Mutating a minibinder against an anti-sigma regulatory factor

The target is an anti-sigma regulatory factor (Ser/Thr protein kinase) from Selenomonadaceae.

Target sequence: MYKELITAAKVENLAAVNDFVEGLLADTDCSSKTQMQIELVVEEIFVNIASYAYGGGEGEAILRGRILEAPLGLELIFMDKGAPYDPLARTDPDVNAAMEDRGIGGLGIFLVKKNVDAIKYAYQDGQNILSICKYF

Starting binder sequence: DDEEEEYDEEEVEEIFEKMEEEDNDLESIREKLRKLRLLLAYLRKELAKSDDDKAKEILKSIERAEFFVEFYRIEMLDLFEEED

In silico complex, binder last:
């Protein structure tokens, strides 16, 4: 069963995103370290969507989350209808399209990868879909 | 319902002065990153509206904020490894 948040893809809405994630974790025995790792990962992913998915335009980010069983953990799915952008392919030569805001600062996605147990990107039906899993 | 963030020149400089302070815990770094990201969102909107005379100063502030974001990402990775 997924819980869902729909919010404008703007950095100013990061607090609402954090509240959503904290709500998913509230009834779990997730450690403080693991919760911090999840929140930092979420912040990097959401800020990336807010910064790049819609260019200078407006759009939404859709988050879905659930608690996994066996093993216990969290699954989060981030979706947007912006331009295709695969954060896992940072060395993508498409830098010719938006050089100044592409491929710079690859440490954000590196931090995400270091702090999750699984990460997957897909572009389907006009949507960027990024899923992560973190086991407790 | 989000609030528009606006910054005058004094507020921008105060943010950067705080980025020069040395902090070693994850929560303080997370707060610095939050402030930098909000500042960057504001500066990028201002850059899009600016004419040529203001754009140069805005770009300098953007570059400085981006430097601090990368710096604090490195600090955060190091601290997670220390806690393991």
């Amino acid at each position: 069963m997924y819980k869902e948040l729909i919010t404008a893809a703007k950095v100013e809405n990061l607090a609402a995103v954090n509240d959503f994630v904290e709500g998913l974790l509230a009834d779990t025995d997730c450690s403080s370290k693991t919760q911090m790792q999840i929140e930092l990962v979420v912040e990097e992913i959401f800020v990336n969507i807010a910064s790049y998915a819609y260019g200078g335009g407006e759009g939404e980010a859709i988050l879905r989350g659930r608690i996994l069983e066996a093993p216990l953990g969290l699954e989060l799915i981030f979706m947007d209808k912006g331009a295709p952008y695969d954060p896992l392919a940072r060395t993508d030569p498409d830098v010719n399209a938006a050089m100044e805001d592409r491929g710079i600062g690859g440490l954000g996605i590196f931090l995400v990868k270091k702090n999750v147990d699984a990460i997957k990107y897909a572009y389907q039906d006009g949507q960027n879909i990024l899923s992560i899993c973190k086991y407790f | 319902d989000d609030e528009e963030e606006e910054y005058d020149e004094e507020e921008v400089e105060e943010i950067f002065e705080k980025m020069e302070e040395e902090d070693n815990d994850l929560e303080s770094i997370r707060e610095k990153l939050r402030k930098l990201r909000l500042l960057l969102a504001y500066l990028r909107k201002e850059l899009a509206k600016s004419d040529d005379d203001k754009a140069k100063e805005i770009l300098k502030s953007i570059e400085r904020a981006e430097f601090f974001v990368e710096f604090y990402r490195i600090e955060m990775l190091d601290l997670f490894e220390e806690e393991d």

All structures and binding effects described here are computer predictions, not measurements.

Q: Binder D2, in the N-terminal loop, has no steady contact with the target. What does D2Y do?

A: The calculation is indifferent, and the starting design stays. The tyrosine lies against target K10, E12 and N13, while binder L77 loses target K114. New contacts need not bring a net gain.

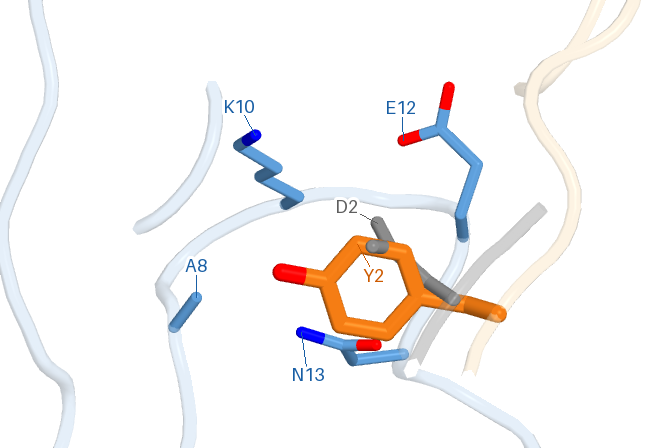
Close-up of D2Y near target K10, E12 and N13, with the old side chain gray, the new one orange and target residues blue. Dashes in these pictures mark polar contacts in a single prediction; the text goes by what most predictions agree on, which may be fewer bonds.

Q: Binder E27, in helix 2, rests on target M36. How does E27Y fare?

A: It comes out about level and is not kept. The ring touches the same methionine and finds no new partner.

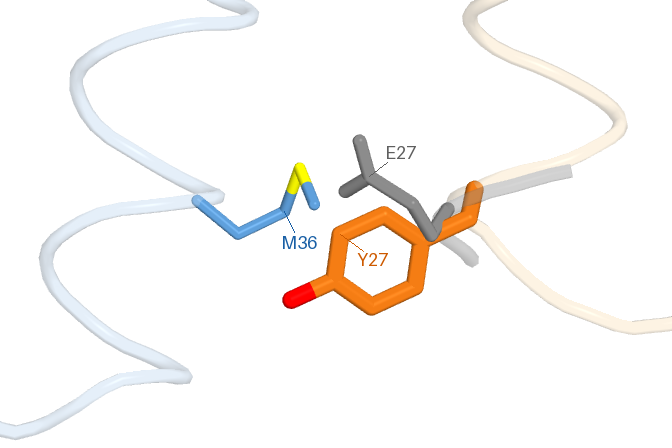
Close-up of E27Y with target M36.

Q: In binder helix 3, E70 touches target G105 and L107, and F80 covers target M36, Q37 and L40. What about E70Q/F80H?

A: This candidate is strongly disfavored by the calculation, which cannot place it reliably on the target. Histidine may suit the largely nonpolar patch poorly, but the two mutations cannot be separated.

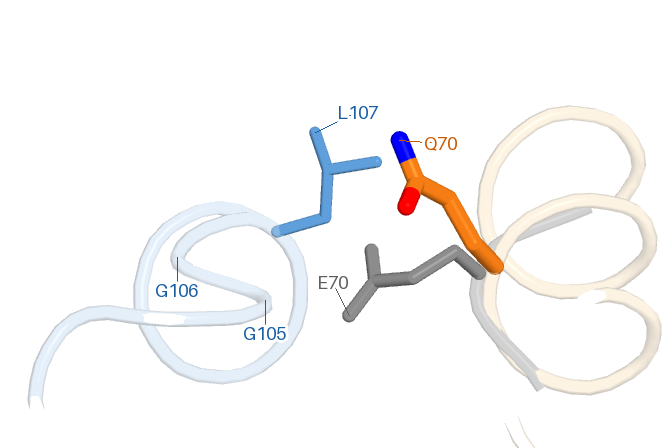
Close-up of E70Q with target G105, G106 and L107.

Q: Binder R73, in helix 3, forms a salt bridge to target E44 and lies along L107 and G108. What happens in R73N/F80Y, which also alters the ring over target M36, Q37 and L40?

A: The pair is disfavored and dropped. The binder shifts, with N73 touching target L40 and hydrogen-bonding to E44, and Y80 meeting target S32, K33 and M36. Losing arginine's charge and reach may contribute.

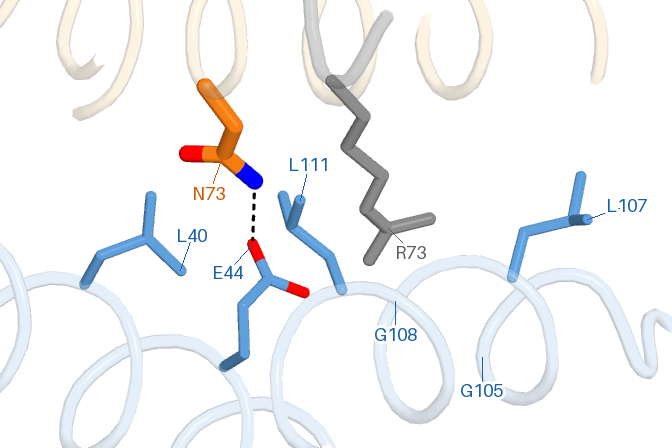
Close-up of R73N with target L40, E44, L107 and G108.

Q: Binder E83, late in helix 3, only grazes target K33. What does E83Q change?

A: Very little, so the starting design remains. Glutamine grazes K33 too, suggesting that the negative charge matters little here.

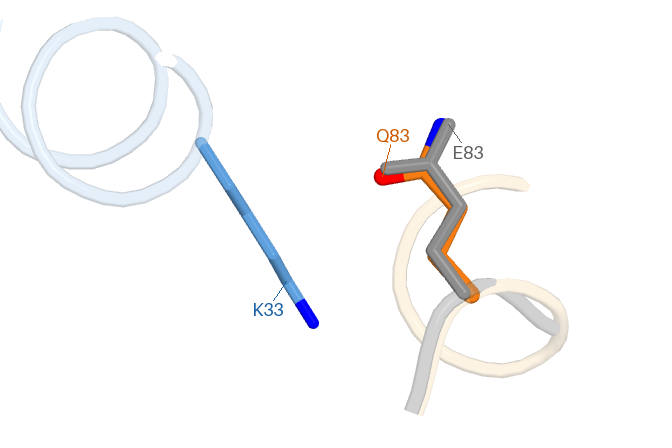
Close-up of E83Q with target K33.

Q: Binder K45, in helix 2, has no steady partner on the target. How does K45R compare?

A: It is favored by the calculation and becomes the best design so far. Arginine forms a salt bridge with target E12, probably helped by its longer reach and broad charged tip. The binder's N-terminal loop also engages: E4 pairs with target K10, and E5 makes a backbone hydrogen bond to target E12.

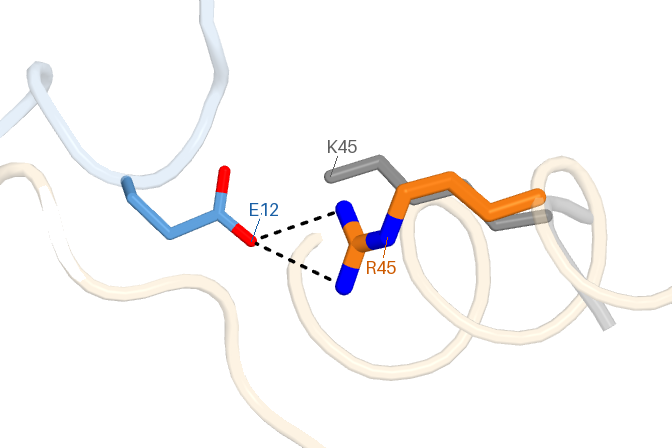
Close-up of K45R with target E12.

Q: In binder helix 2, L38 sits against target V11 and E12, and R45 pairs with that glutamate. What comes of L38A/R45V?

A: The calculation heavily disfavors it and finds no dependable binding arrangement. Both side chains are shortened at the same target patch, so either could be responsible.

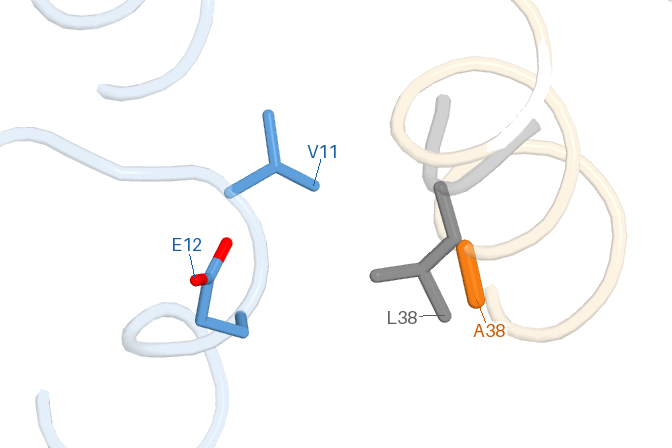
Close-up of L38A with target V11 and E12.

Q: Binder R73 pairs with target E44 and runs along L107, G108 and L111. What does R73L do alone?

A: It is strongly disfavored, leaving the binder's position uncertain. Leucine offers a nonpolar surface but nothing for E44. Along with the asparagine candidate, this suggests a need for both length and positive charge.

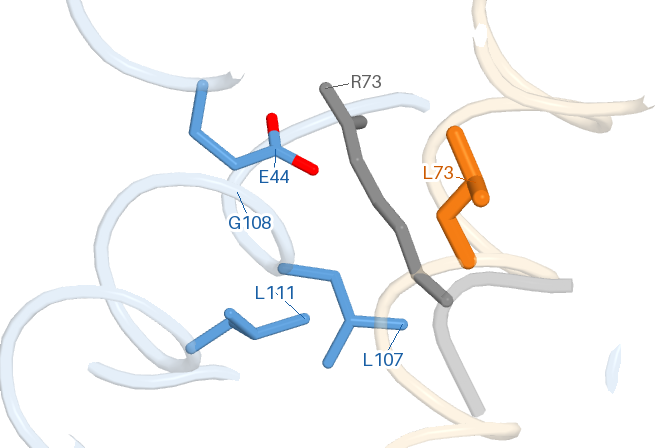
Close-up of R73L with target E44, L107, G108 and L111.

Q: Binder R44, in helix 2, hydrogen-bonds to target Y52, and binder F67, in helix 3, touches target M99. How does R44S/F67L fare?

A: It falls far behind the best design so far, with no trustworthy placement. Serine is probably too short to reach Y52, and leucine offers less surface than phenylalanine, but their shares of the loss are unknown.

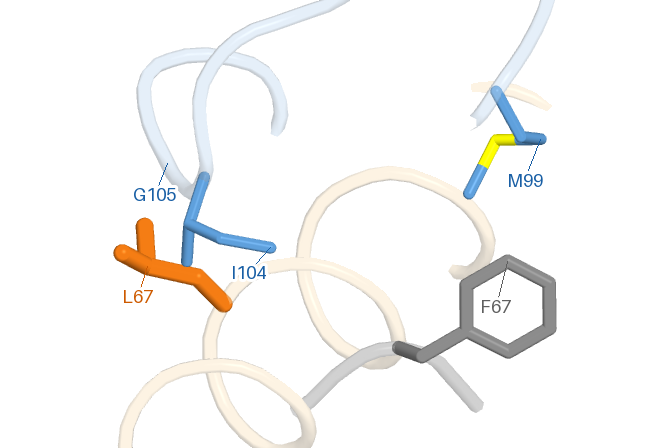
Close-up of F67L with target M99, I104 and G105.

Q: Binder L38 contacts target V11 and E12. What does L38A do with R45 left in place?

A: This too is heavily disfavored, so the alanine alone suffices for a large loss. A38 has no steady target contact, and binder E5 and R30 also lose contacts. The leucine's bulk appears to help seat helix 2.

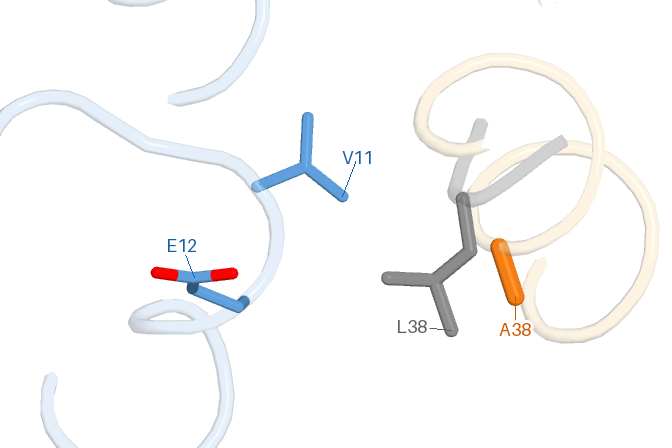
Close-up of L38A with target V11 and E12.

Q: Binder R30, in helix 2, touches target M36 and forms salt bridges with E39 and E43, while binder E70 touches target M99 and L107 and pairs with R102. What about R30M/E70N?

A: The calculation favors the pair, and both are carried forward. M30 lies across target M36, E39, L40 and E43, while N70 keeps only L107. Binder R34 now pairs with target E39 and contacts E43. Methionine may suit the nonpolar part of this patch while R34 serves its acids, though neither mutation is tested alone.

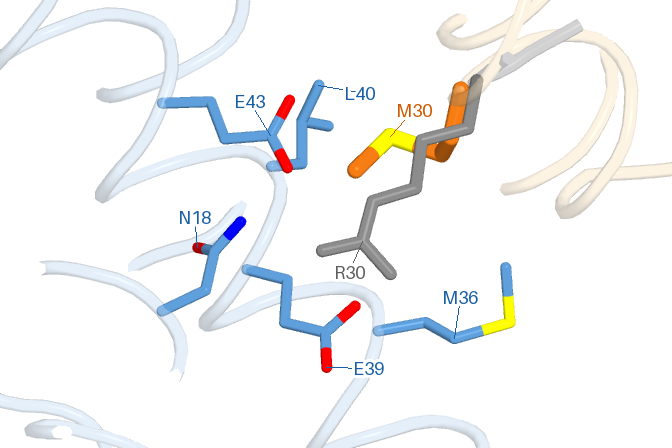
Close-up of R30M with target M36, E39, L40 and E43.

Q: Binder K18, in helix 1, has no steady target contact, and M30 spans target M36, E39, L40 and E43. How does K18E/M30K compare?

A: It is disfavored and set aside. K30 pairs with target E39 and E43 but leaves M36 and L40, and binder R34 loses both acids. Lysine may be competing with R34, although E18, still without a target partner, could also contribute.

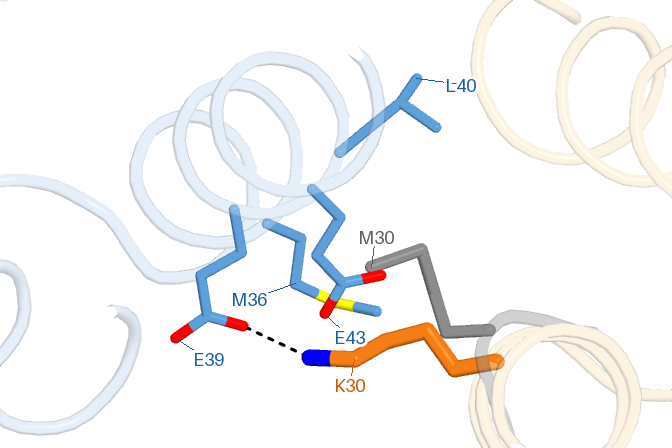
Close-up of M30K with target M36, E39, L40 and E43.

Q: Binder R37, in helix 2, pairs with target E43 and E44 and touches V47, while binder E83 now rests on target K33. What does R37K/E83M do?

A: Favored by the calculation, it becomes the best design so far. K37 keeps E44 and V47 but gives up E43, and M83 lies against K33. These contacts do not readily explain the gain or say which mutation earns it.

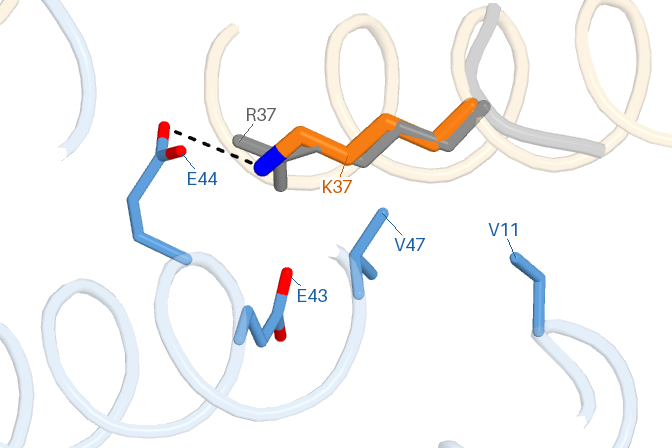
Close-up of R37K with target E43, E44 and V47.

Q: Binder E3, in the N-terminal loop, just brushes target E12. How does E3D fare?

A: The calculation shows no real preference, so E3 stays. The shorter acid makes the same marginal contact.

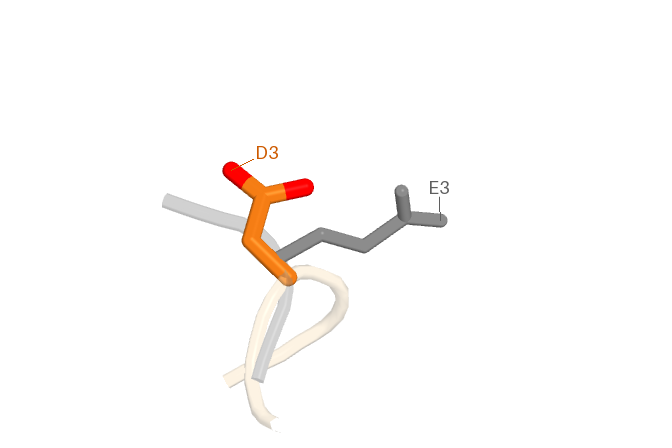
Close-up of E3D, with no target residue near enough to be drawn.

Q: Binder D1 skims target N13, and E63, in helix 3, has no steady target contact. What about D1S/E63A?

A: The result is essentially a tie, and neither is kept. Neither new residue steadily touches the target, consistent with peripheral positions.

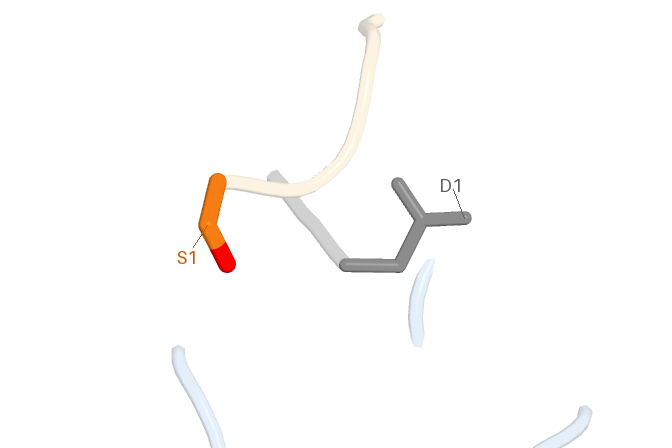
Close-up of D1S, with no target residue near enough to be drawn.

Q: Binder F67 now contacts target R102, and N70 touches target L107. What comes of F67Y/N70L?

A: The calculation strongly disfavors it. The binder docks differently, with Y67 on target L107 and L111, and L70 on target L40, E44 and L111. The added leucine may encourage a competing fit, but the tyrosine could matter too.

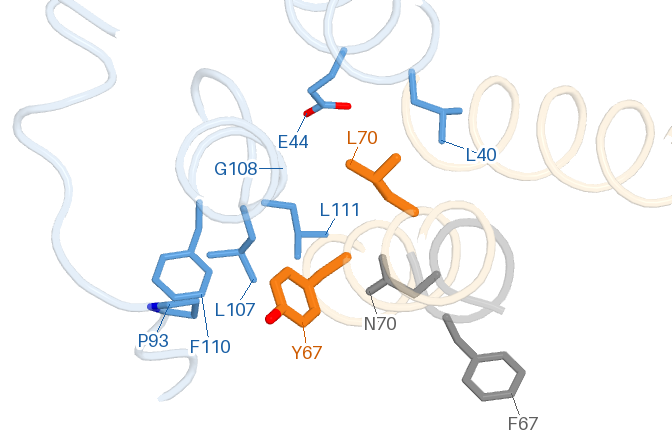
Close-up of F67Y/N70L with target L40, E44, L107 and L111.

Q: Binder E4 pairs with target K10 and touches E12, while L77, in helix 3, nestles against target F110, L111 and K114. How does E4K/L77E compare?

A: It is disfavored by a wide margin. The binder shifts, K4 has no steady partner, and E77 pairs with K114 but leaves F110 and L111. Like charges at K10 and a charge beside a nonpolar patch are both plausible costs.

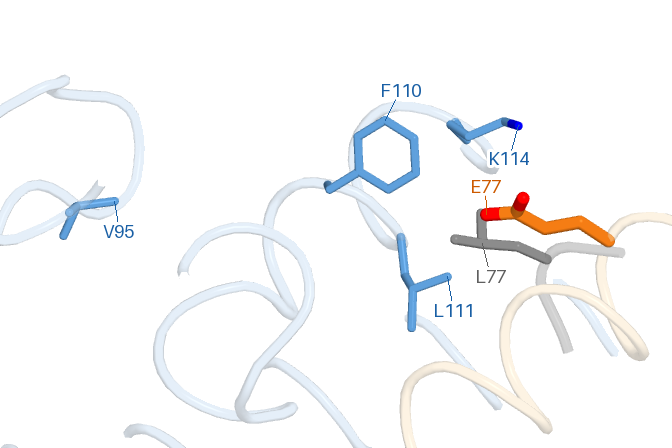
Close-up of L77E with target F110, L111 and K114.

Q: Binder E81, in helix 3, began paired with target K114 but now has no steady contact. What does E81A do?

A: It makes no appreciable difference and is not adopted. Alanine also lacks a partner, so the early salt bridge seems dispensable by now.

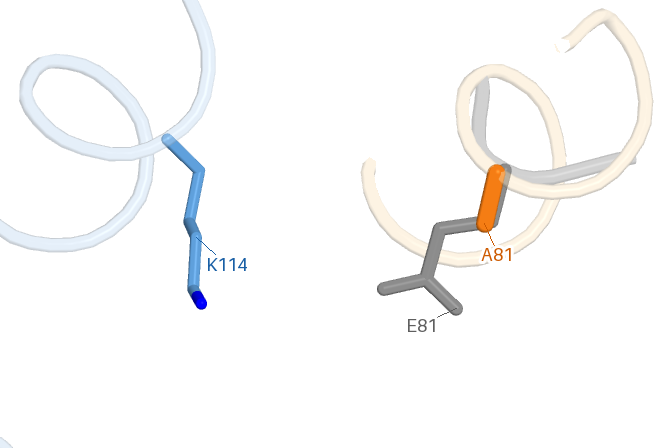
Close-up of E81A with target K114.

Q: Binder L26, early in helix 2, touches target M36, and F80 covers target K33, M36, Q37 and L40. What about L26P/F80L?

A: The calculation favors this candidate, and both mutations are kept. P26 still touches M36. L80 contacts M36 and Q37 and makes a backbone hydrogen bond to K33, while binder M76 gains target M36. Smaller side chains may let the helices settle closer, and proline is often tolerated near a helix's start, but the credit cannot be divided.

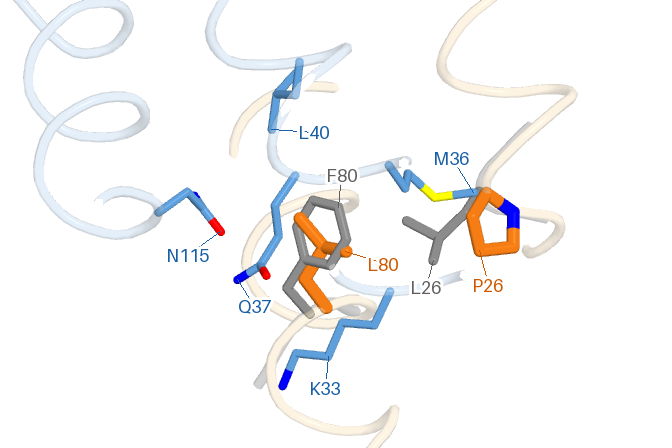
Close-up of L26P/F80L with target K33, M36, Q37 and L40.

The best design overall carries L26P/R30M/R37K/K45R/E70N/F80L/E83M. It is strongly favored over the start, and its interface is predicted with confidence.

Final binder sequence: DDEEEEYDEEEVEEIFEKMEEEDNDPESIMEKLRKLKLLLAYLRRELAKSDDDKAKEILKSIERAEFFVNFYRIEMLDLLEEMD

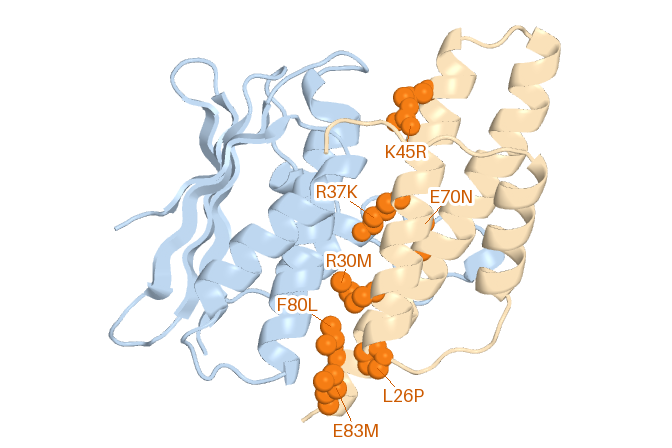
The final complex, with the target pale blue, the binder pale orange and side chains that differ from the start as orange spheres.

For this target, the predictions favor a binder whose helices 2 and 3 offer long, positive side chains to its acids: R45 to target E12, R34 to target E39, and K37 and R73 to target E44. Binder R44 adds a hydrogen bond to target Y52, and acidic E4 meets target K10.

Between these, they favor nonpolar side chains: binder L38 against target V11, binder P26, M30, M76 and L80 around target M36 and L40, binder I74 on target M99 and L107, and binder L77 on target F110. Small, polar N70 is accommodated beside target L107.

The clearest things to avoid are shrinking binder L38 to alanine and replacing R73 with leucine. Paired mutations also argue, less directly, against lysine at binder position 30, glutamate at 77, leucine at 70, and disturbing R44 or F67. The substitutions tried at peripheral binder positions 1 to 3, 27, 63 and 81 leave predicted binding about the same.